# Side-chain swaps in a minibinder against a Clostridioides difficile protein

Our target is a peptidoglycan-binding domain-containing protein from Clostridioides difficile: IIRYKKGYVFEVTGPKSYTLNVSNTVVGYNRVESGNPVHLVQLLCRTLDGSSIDDDSEFGPATYNAVKSLQGRLGLTRDGIVGRSHLASCRRALLEKRLSH

Our starting design is a 92-residue minibinder: DIVVNRSQYKDPDDYYQAATARLTRARDRLRARGRNPVLVRQIEDILEYIEDGYDMYRAGQRGGYYSAEDFMNDAAQLQRLLRRLIRRERRQ

A model of the two together, with the target as the first chain:
Amino acid sequence: IIRYKKGYVFEVTGPKSYTLNVSNTVVGYNRVESGNPVHLVQLLCRTLDGSSIDDDSEFGPATYNAVKSLQGRLGLTRDGIVGRSHLASCRRALLEKRLSH
Amino acid sequence: DIVVNRSQYKDPDDYYQAATARLTRARDRLRARGRNPVLVRQIEDILEYIEDGYDMYRAGQRGGYYSAEDFMNDAAQLQRLLRRLIRRERRQ
Repeated sequence: IIRYKKGYVFEVTGPKSYTLNVSNTVVGYNRVESGNPVHLVQLLCRTLDGSSIDDDSEFGPATYNAVKSLQGRLGLTRDGIVGRSHLASCRRALLEKRLSH
Repeated sequence: DIVVNRSQYKDPDDYYQAATARLTRARDRLRARGRNPVLVRQIEDILEYIEDGYDMYRAGQRGGYYSAEDFMNDAAQLQRLLRRLIRRERRQ
């Protein structure tokens, strides 16, 4: 489960649990390619776009393609780069999902 | 109408005040009636999001992280969603 907390802070609860501030984090090729920031990005793809990718905390071709798919859904440039614009759009999408439930 | 016309505001501070005031009035009217607790909760959730987004915009002004445009566009999208939720409720 992913909760937006405040600002760029996300809380992940599940088999792996953590709180992460991604205000200065960029996920993608030649950027952050492993660890909790990548895990968060994978969970966002699974939660918001129904992706079937593994949430293994490693940024590879499957995650890259899932990120581009989510970017398309969110109306963002499909560059496979997860920065502040991508994460802010995920914040809004998480709230919209909750309100529509 | 719950939706503030975003394009009429140059100043995000003025937009923020107008948007939150309108949402607050709507929430207060619904509370007084006592009949729409889910919709009241939804308005409160949107208010909390908009207040946080305003804080993000203000904090990011030096870095350009979450711009005035990002803030106002996000708030406007949520107001449009709320308008749809209100209209659906009225059809009951």

The site lies mostly along a helical stretch of the target, where Arg84, Arg91, Arg92 and Arg98 offer positive charge and Ala88, Leu95 and Leu99 offer nonpolar surface. Beside it runs the target's segment from Tyr4 to Tyr8. The binder meets this face with its second and third helices and the loop between them.

Every structure and outcome here is a computed prediction, with no laboratory measurement behind it. Each variant is built from, and compared with, the best design so far, which we'll call the template.

1. We begin with Tyr65Asp/Asp74Asn/Gln77Arg. In the binder's loop, Tyr65 rests against target Arg84, while on its third helix Asp74 forms a salt bridge and Gln77 a hydrogen bond with target Arg92. Carrying these swaps, the binder is predicted to bind better than the starting design, and it becomes the template. Asp65 hydrogen bonds to the backbone of target Arg84 and, through its own backbone, to target Ser85. Asn74 hydrogen bonds to target Ser89 and Arg92, and binder Asp70 gains a bond to target Ser85. Arg77 lies against target Arg92 despite their like charges. The richer polar network may explain the gain, but we can't credit any one swap.

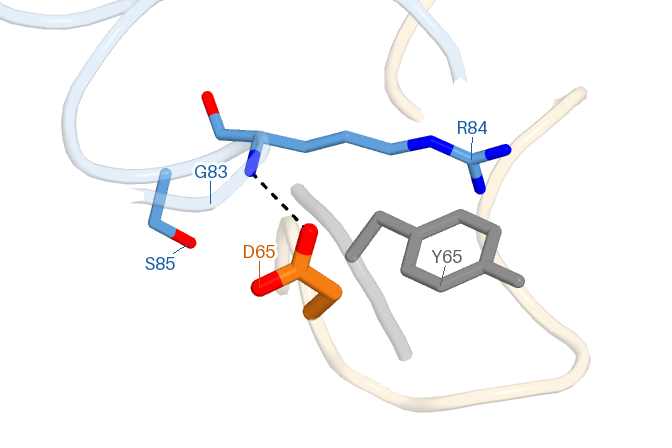
Tyr65Asp beside target Arg84 and Ser85, with the old binder laid onto the new pose, the old side chain gray, the new one orange and target residues blue. Throughout, dashed lines are the polar contacts of just the one model drawn; the text goes by what most predictions agree on, which may be fewer bonds.

2. Let's talk about Asp65Trp, which replaces the loop aspartate that engages target Arg84 and Ser85. It is predicted to hurt binding, so the template stays. The tryptophan leans on target Tyr8 and Arg84, but this position's hydrogen bonds disappear, and binder Tyr49 and Met56 lose touch with target Ala88. The bulky ring probably changes how the loop sits.

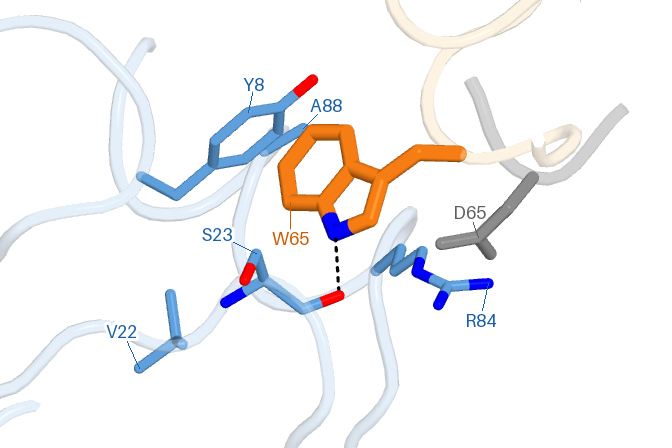
Asp65Trp near target Tyr8, Arg84 and Ala88, with the old binder laid onto the new pose.

3. Next comes Tyr49Lys/Asp65Tyr/Arg77Trp. On the binder's second helix, Tyr49 lies across target Arg91, Arg92 and Leu95; Asp65 meets target Arg84 and Ser85, and Arg77 meets target Arg92. For this variant, we'd expect binding to be far weaker than the template's, and we leave it behind. The binder can't be placed reliably on the target, so there are no new contacts to read. Trading a well-packed ring for lysine among arginines is a plausible problem, though any of the swaps could contribute.

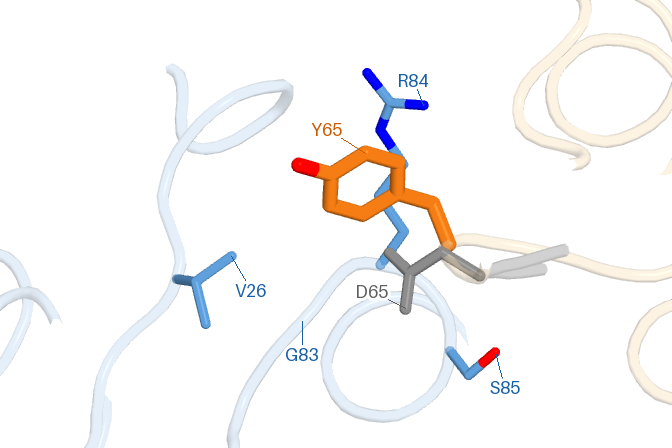
Asp65Tyr near target Val26, Arg84 and Ser85, with the variant laid onto the earlier design's pose.

4. Tyr66Glu changes a loop residue that rests on target Ser85 and Ala88. Applied to this binder, it is predicted to be neutral for binding, and we keep tyrosine. The glutamate forms a salt bridge with target Arg91, and the loop finds new backbone hydrogen bonds, while binder Tyr49 and Met56 let go of target Ala88. The gains and losses may simply cancel.

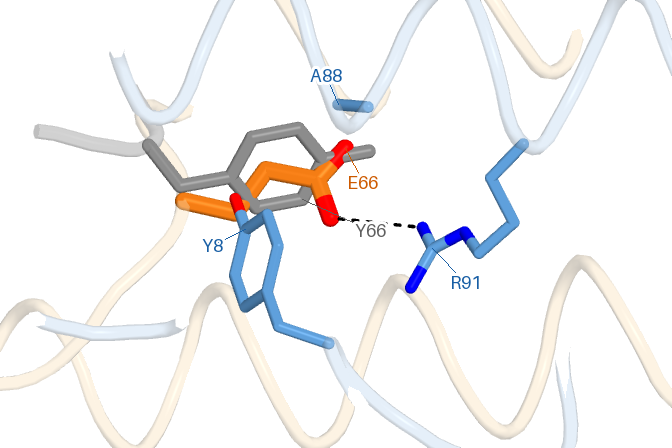
Tyr66Glu with target Tyr8, Ala88 and Arg91, the old binder overlaid on the new pose.

5. Gly53Asp adds a side chain on the second helix, where glycine only grazes target Arg91. Carrying Gly53Asp, the binder is predicted to bind better than the template, so we carry it forward. The aspartate makes a salt bridge with target Arg91, which already pairs with binder Asp52. That added charge pairing likely outweighs the hydrogen bonds to the target's backbone that binder Gln42 and Asp65 give up.

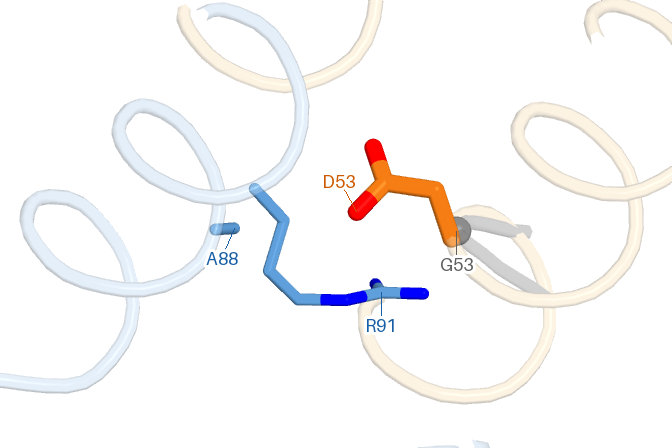
Gly53Asp beside target Ala88 and Arg91.

6. Let's talk about Tyr49Phe. The tyrosine hydrogen bonds to the backbone of target Ala88 and lies over target Arg91, Arg92 and Leu95. Removing its hydroxyl is predicted to help binding, and this variant becomes the template. Phenylalanine loses the hydrogen bond, keeps the packing and also reaches target Tyr4. Burying a hydroxyl means stripping water from it, and perhaps the bond here doesn't repay that cost.

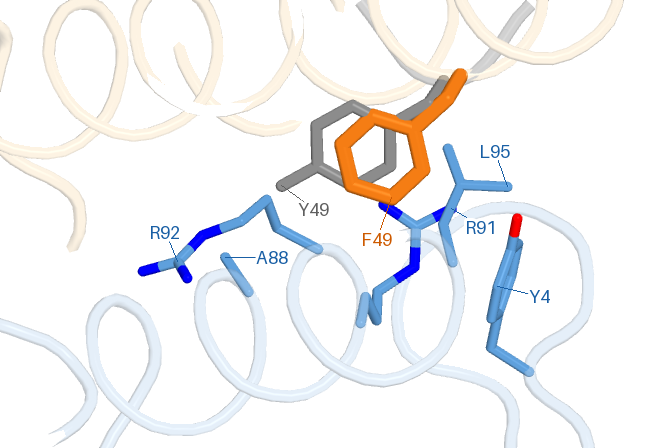
Tyr49Phe among target Tyr4, Ala88, Arg91, Arg92 and Leu95.

7. Gly64Glu alters a loop position with no lasting contact to the target. For the Gly64Glu variant, we'd expect binding to be on par with the template's, so glycine stays. The glutamate touches target Val26 and Ile81, forms a salt bridge with target Arg31 and bonds backbone to backbone with target Arg84. These contacts don't explain why nothing is gained.

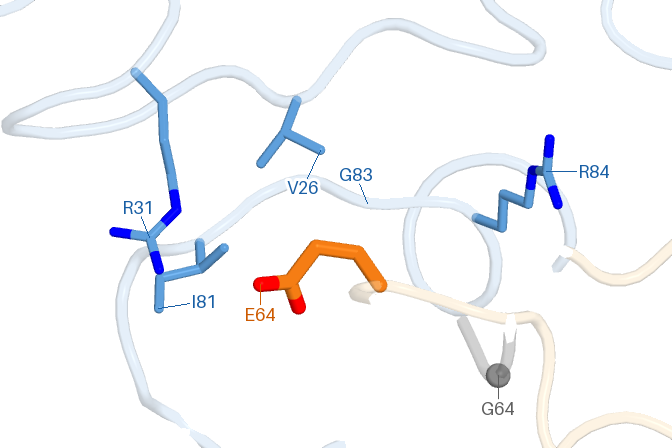
Gly64Glu with target Val26, Arg31, Ile81 and Arg84, the old binder overlaid on the new pose.

8. Met56Ile takes us back to the second helix, where methionine nestles against target Gly7, Tyr8, Ala88 and Arg91. Applied to this binder, the swap is predicted to be neutral, and we don't adopt it. Isoleucine misses target Ala88 but holds the rest, which suggests that a shorter, branched hydrophobic side chain covers enough of this patch.

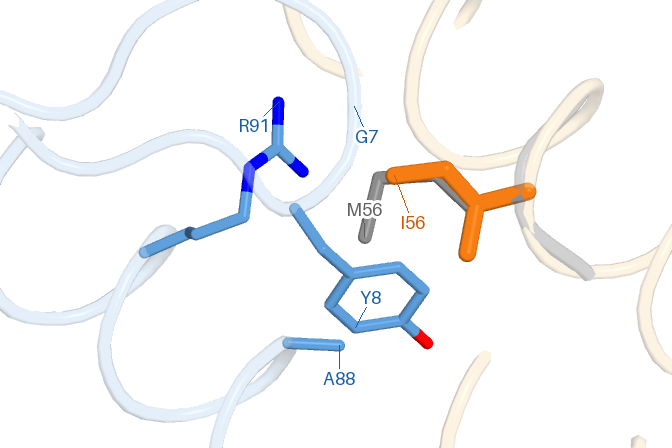
Met56Ile against target Gly7, Tyr8, Ala88 and Arg91.

9. Further along that helix is Gly60Ser, at a glycine that just brushes target Arg84. Carrying Gly60Ser, the binder is expected to bind like the template, which we keep. Serine makes only glancing contact with target Tyr8 and Arg84, probably too little to matter.

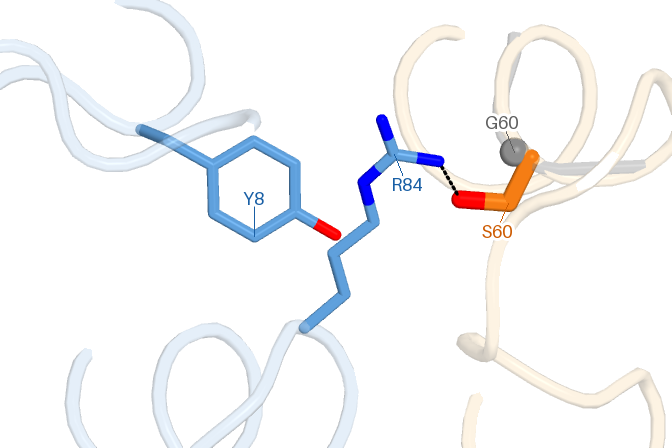
Gly60Ser near target Tyr8 and Arg84.

10. Let's talk about Asp45Ile/Asp53Trp/Tyr66Ser. On the second helix, Asp45 and Asp53 pair with target Arg98 and Arg91 respectively, and in the loop Tyr66 covers target Ser85 and Ala88. The combination is predicted to hurt binding badly, and we drop it. Ile45 now leans on target Arg98 and Leu99, and Trp53 on target Ala88 and Arg92, but the salt bridges are gone and Ser66 finds no stable partner. Binder Met56 also loses target Ala88 and Arg91. The new packing seems a poor replacement, although we can't divide the blame.

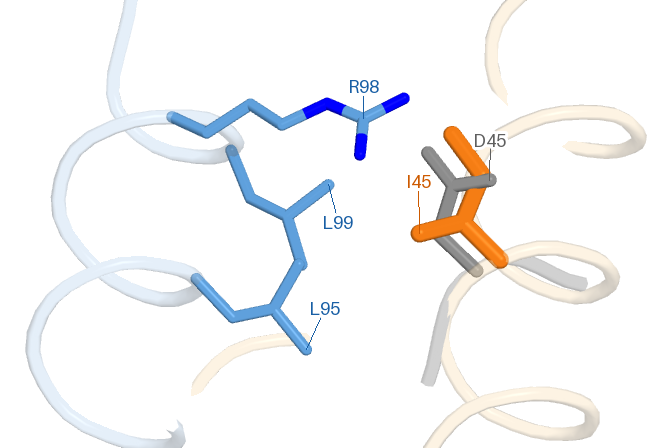
Asp45Ile beside target Leu95, Arg98 and Leu99.

11. Leu81Phe enlarges a third-helix residue that sits against target Glu96 and Leu99. For this variant, we'd expect binding to be weaker than the template's, so leucine stays. Phenylalanine touches the same partners, yet at the other end of the interface binder Asp65, Tyr66 and Asp70 lose contacts with target Ser85. One reading is that the larger ring tilts the binder.

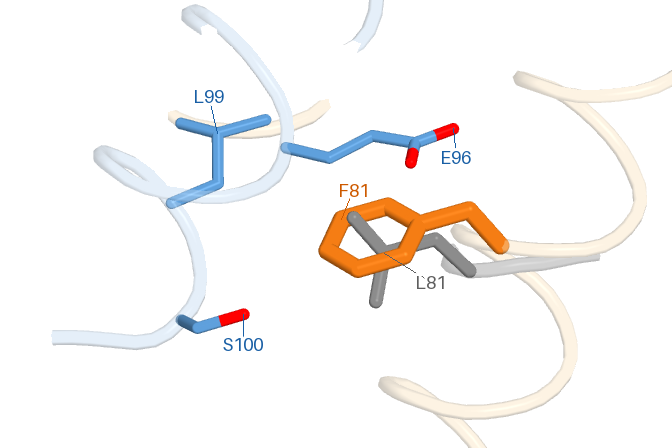
Leu81Phe with target Glu96, Leu99 and Ser100.

12. Asp45Glu lengthens the second-helix acid that pairs with target Arg98. Applied to this binder, it is predicted to be neutral for binding, and the template is unchanged. Glutamate keeps the salt bridge, so the charge appears to matter more than the exact reach.

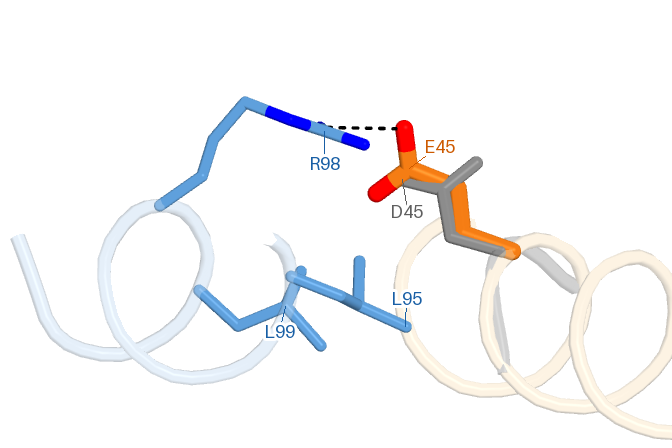
Asp45Glu beside target Leu95, Arg98 and Leu99.

13. Asp65Glu makes the same change in the loop, where aspartate touches target Arg84 and its backbone bonds to target Ser85. Carrying Asp65Glu, the binder is predicted to bind like the template, and we keep aspartate. The backbone bond survives, and binder Tyr66 picks up the contact with target Arg84 that the glutamate drops. Either acid seems to support the loop in a way tryptophan doesn't.

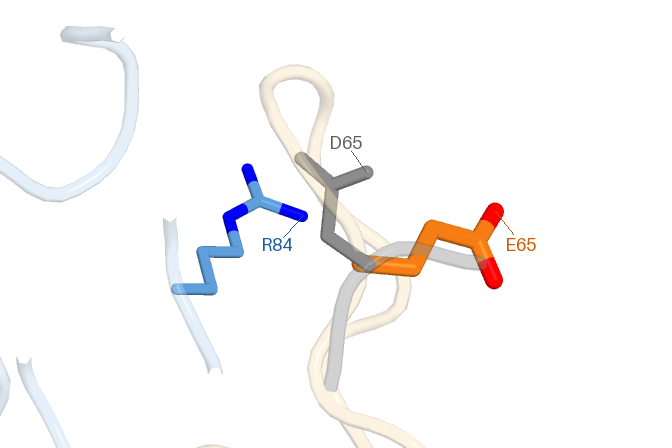
Asp65Glu next to target Arg84.

14. Let's talk about Asp52Ser. This second-helix aspartate rests on target Lys6, hydrogen bonds to the backbone of target Gly7 and forms a salt bridge with target Arg91. The swap is predicted to hurt binding severely, so it goes no further. Serine hardly reaches those partners, and binder Met56, Asp70 and Asn74 lose contacts too. The carboxylate likely acts as an anchor, gripping the target's N-terminal segment and its helix at once.

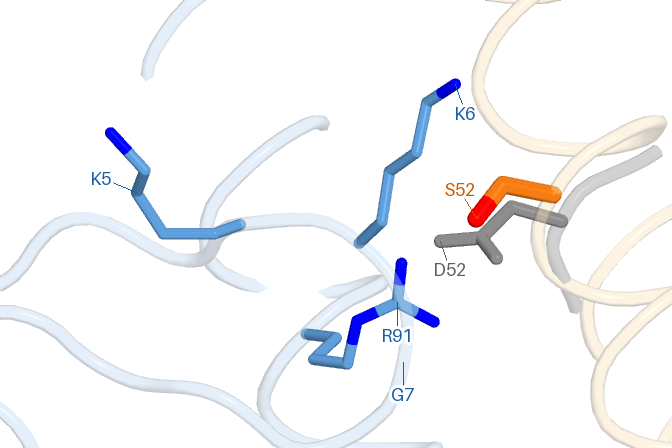
Asp52Ser with target Lys5, Lys6, Gly7 and Arg91.

15. Now take Asp52Leu/Met56Phe/Asp70Glu. Asp52 engages target Lys6, Gly7 and Arg91, Met56 covers the patch around target Tyr8 and Ala88, and Asp70, on the third helix, bonds to target Ser85. For this variant, we'd expect binding to be far weaker than the template's, and we set it aside. Leu52 retains only target Lys6, Phe56 settles on target Tyr8 and Arg84, and Glu70 keeps its hydrogen bond. Binder Arg77 gains a salt bridge to target Glu96, while binder Asn74 loses target Ser89. Given Asp52Ser, losing that carboxylate is a likely cause, though the other swaps may add to it.

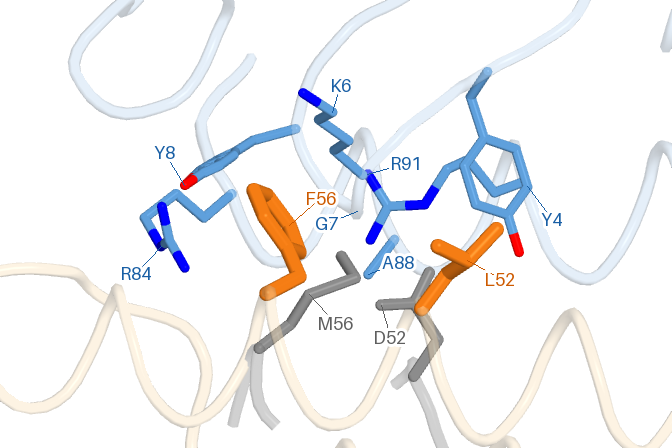
Met56Phe and Asp52Leu among target Lys6, Gly7, Tyr8, Arg84 and Arg91.

16. Leu81Trp replaces the leucine lying against target Glu96 and Leu99. Applied to this binder, it is predicted to be strongly detrimental to binding, and we keep the template. Tryptophan holds target Leu99 and hydrogen bonds to target Ser100, but leaves target Glu96. Along the third helix, binder Asp70, Asn74 and Arg77 all shed contacts. Together with phenylalanine, this suggests that growing bulk here increasingly disturbs the helix's fit.

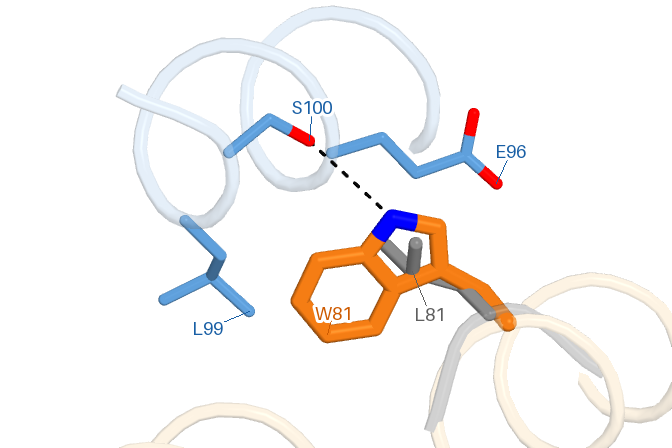
Leu81Trp with target Glu96, Leu99 and Ser100.

17. Tyr66Arg puts a positive charge where the loop tyrosine meets target Ser85 and Ala88. Carrying Tyr66Arg, the binder is predicted to bind like the template, so tyrosine stays. The arginine lies against target Arg84 and Ala88. Binder Asp65 gains a salt bridge with target Arg84, which may offset losses elsewhere, including the bridge from binder Asp53 to target Arg91.

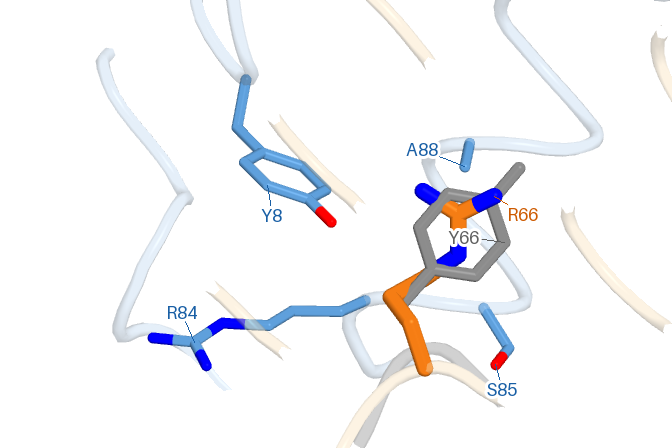
Tyr66Arg near target Tyr8, Arg84, Ser85 and Ala88.

The best design overall is variant 6, which carries Tyr49Phe/Gly53Asp/Tyr65Asp/Asp74Asn/Gln77Arg. It is predicted to bind far better than the starting design, and its interface is modelled with confidence.

Here is its sequence: DIVVNRSQYKDPDDYYQAATARLTRARDRLRARGRNPVLVRQIEDILEFIEDDYDMYRAGQRGGDYSAEDFMNNAARLQRLLRRLIRRERRQ

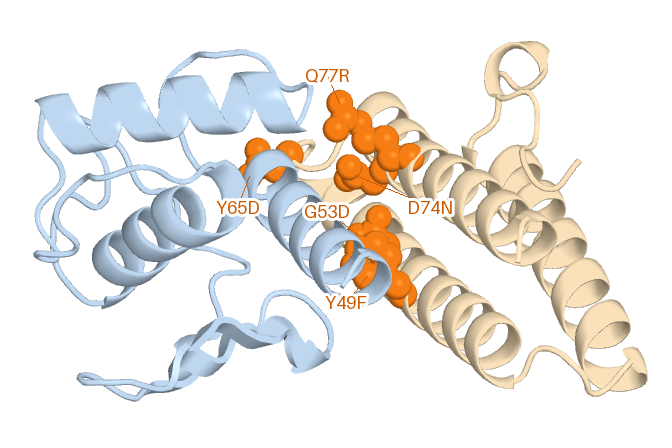
The whole final complex, with the target pale blue, the binder pale orange and the side chains that differ from the start as orange spheres.

So what does this target want? The predictions favor acids facing its arginines. Binder Asp52 is the clearest case, spanning target Gly7 and Arg91, and binder Asp53 adds to the hold on that arginine. At binder position 45, either acid serves target Arg98.

They also favor nonpolar side chains that fit: phenylalanine over tyrosine at binder position 49, methionine or isoleucine at 56, and leucine at 81. Binder Ile46 and Leu78 cover the target's leucines, though neither is varied. Toward target Ser85, Ser89 and Arg92, the favored binder has an acid at 65 along with Asn74 and Arg77, a set whose benefit is seen only as a group. Binder positions 60, 64 and 66 tolerate the single swaps tried without gaining from them.

The predictions argue against removing binder Asp52, putting large aromatic rings at binder positions 65 or 81, or trading several acids for hydrophobic residues at once. A new contact is worth weighing against what the rest of the interface gives up for it.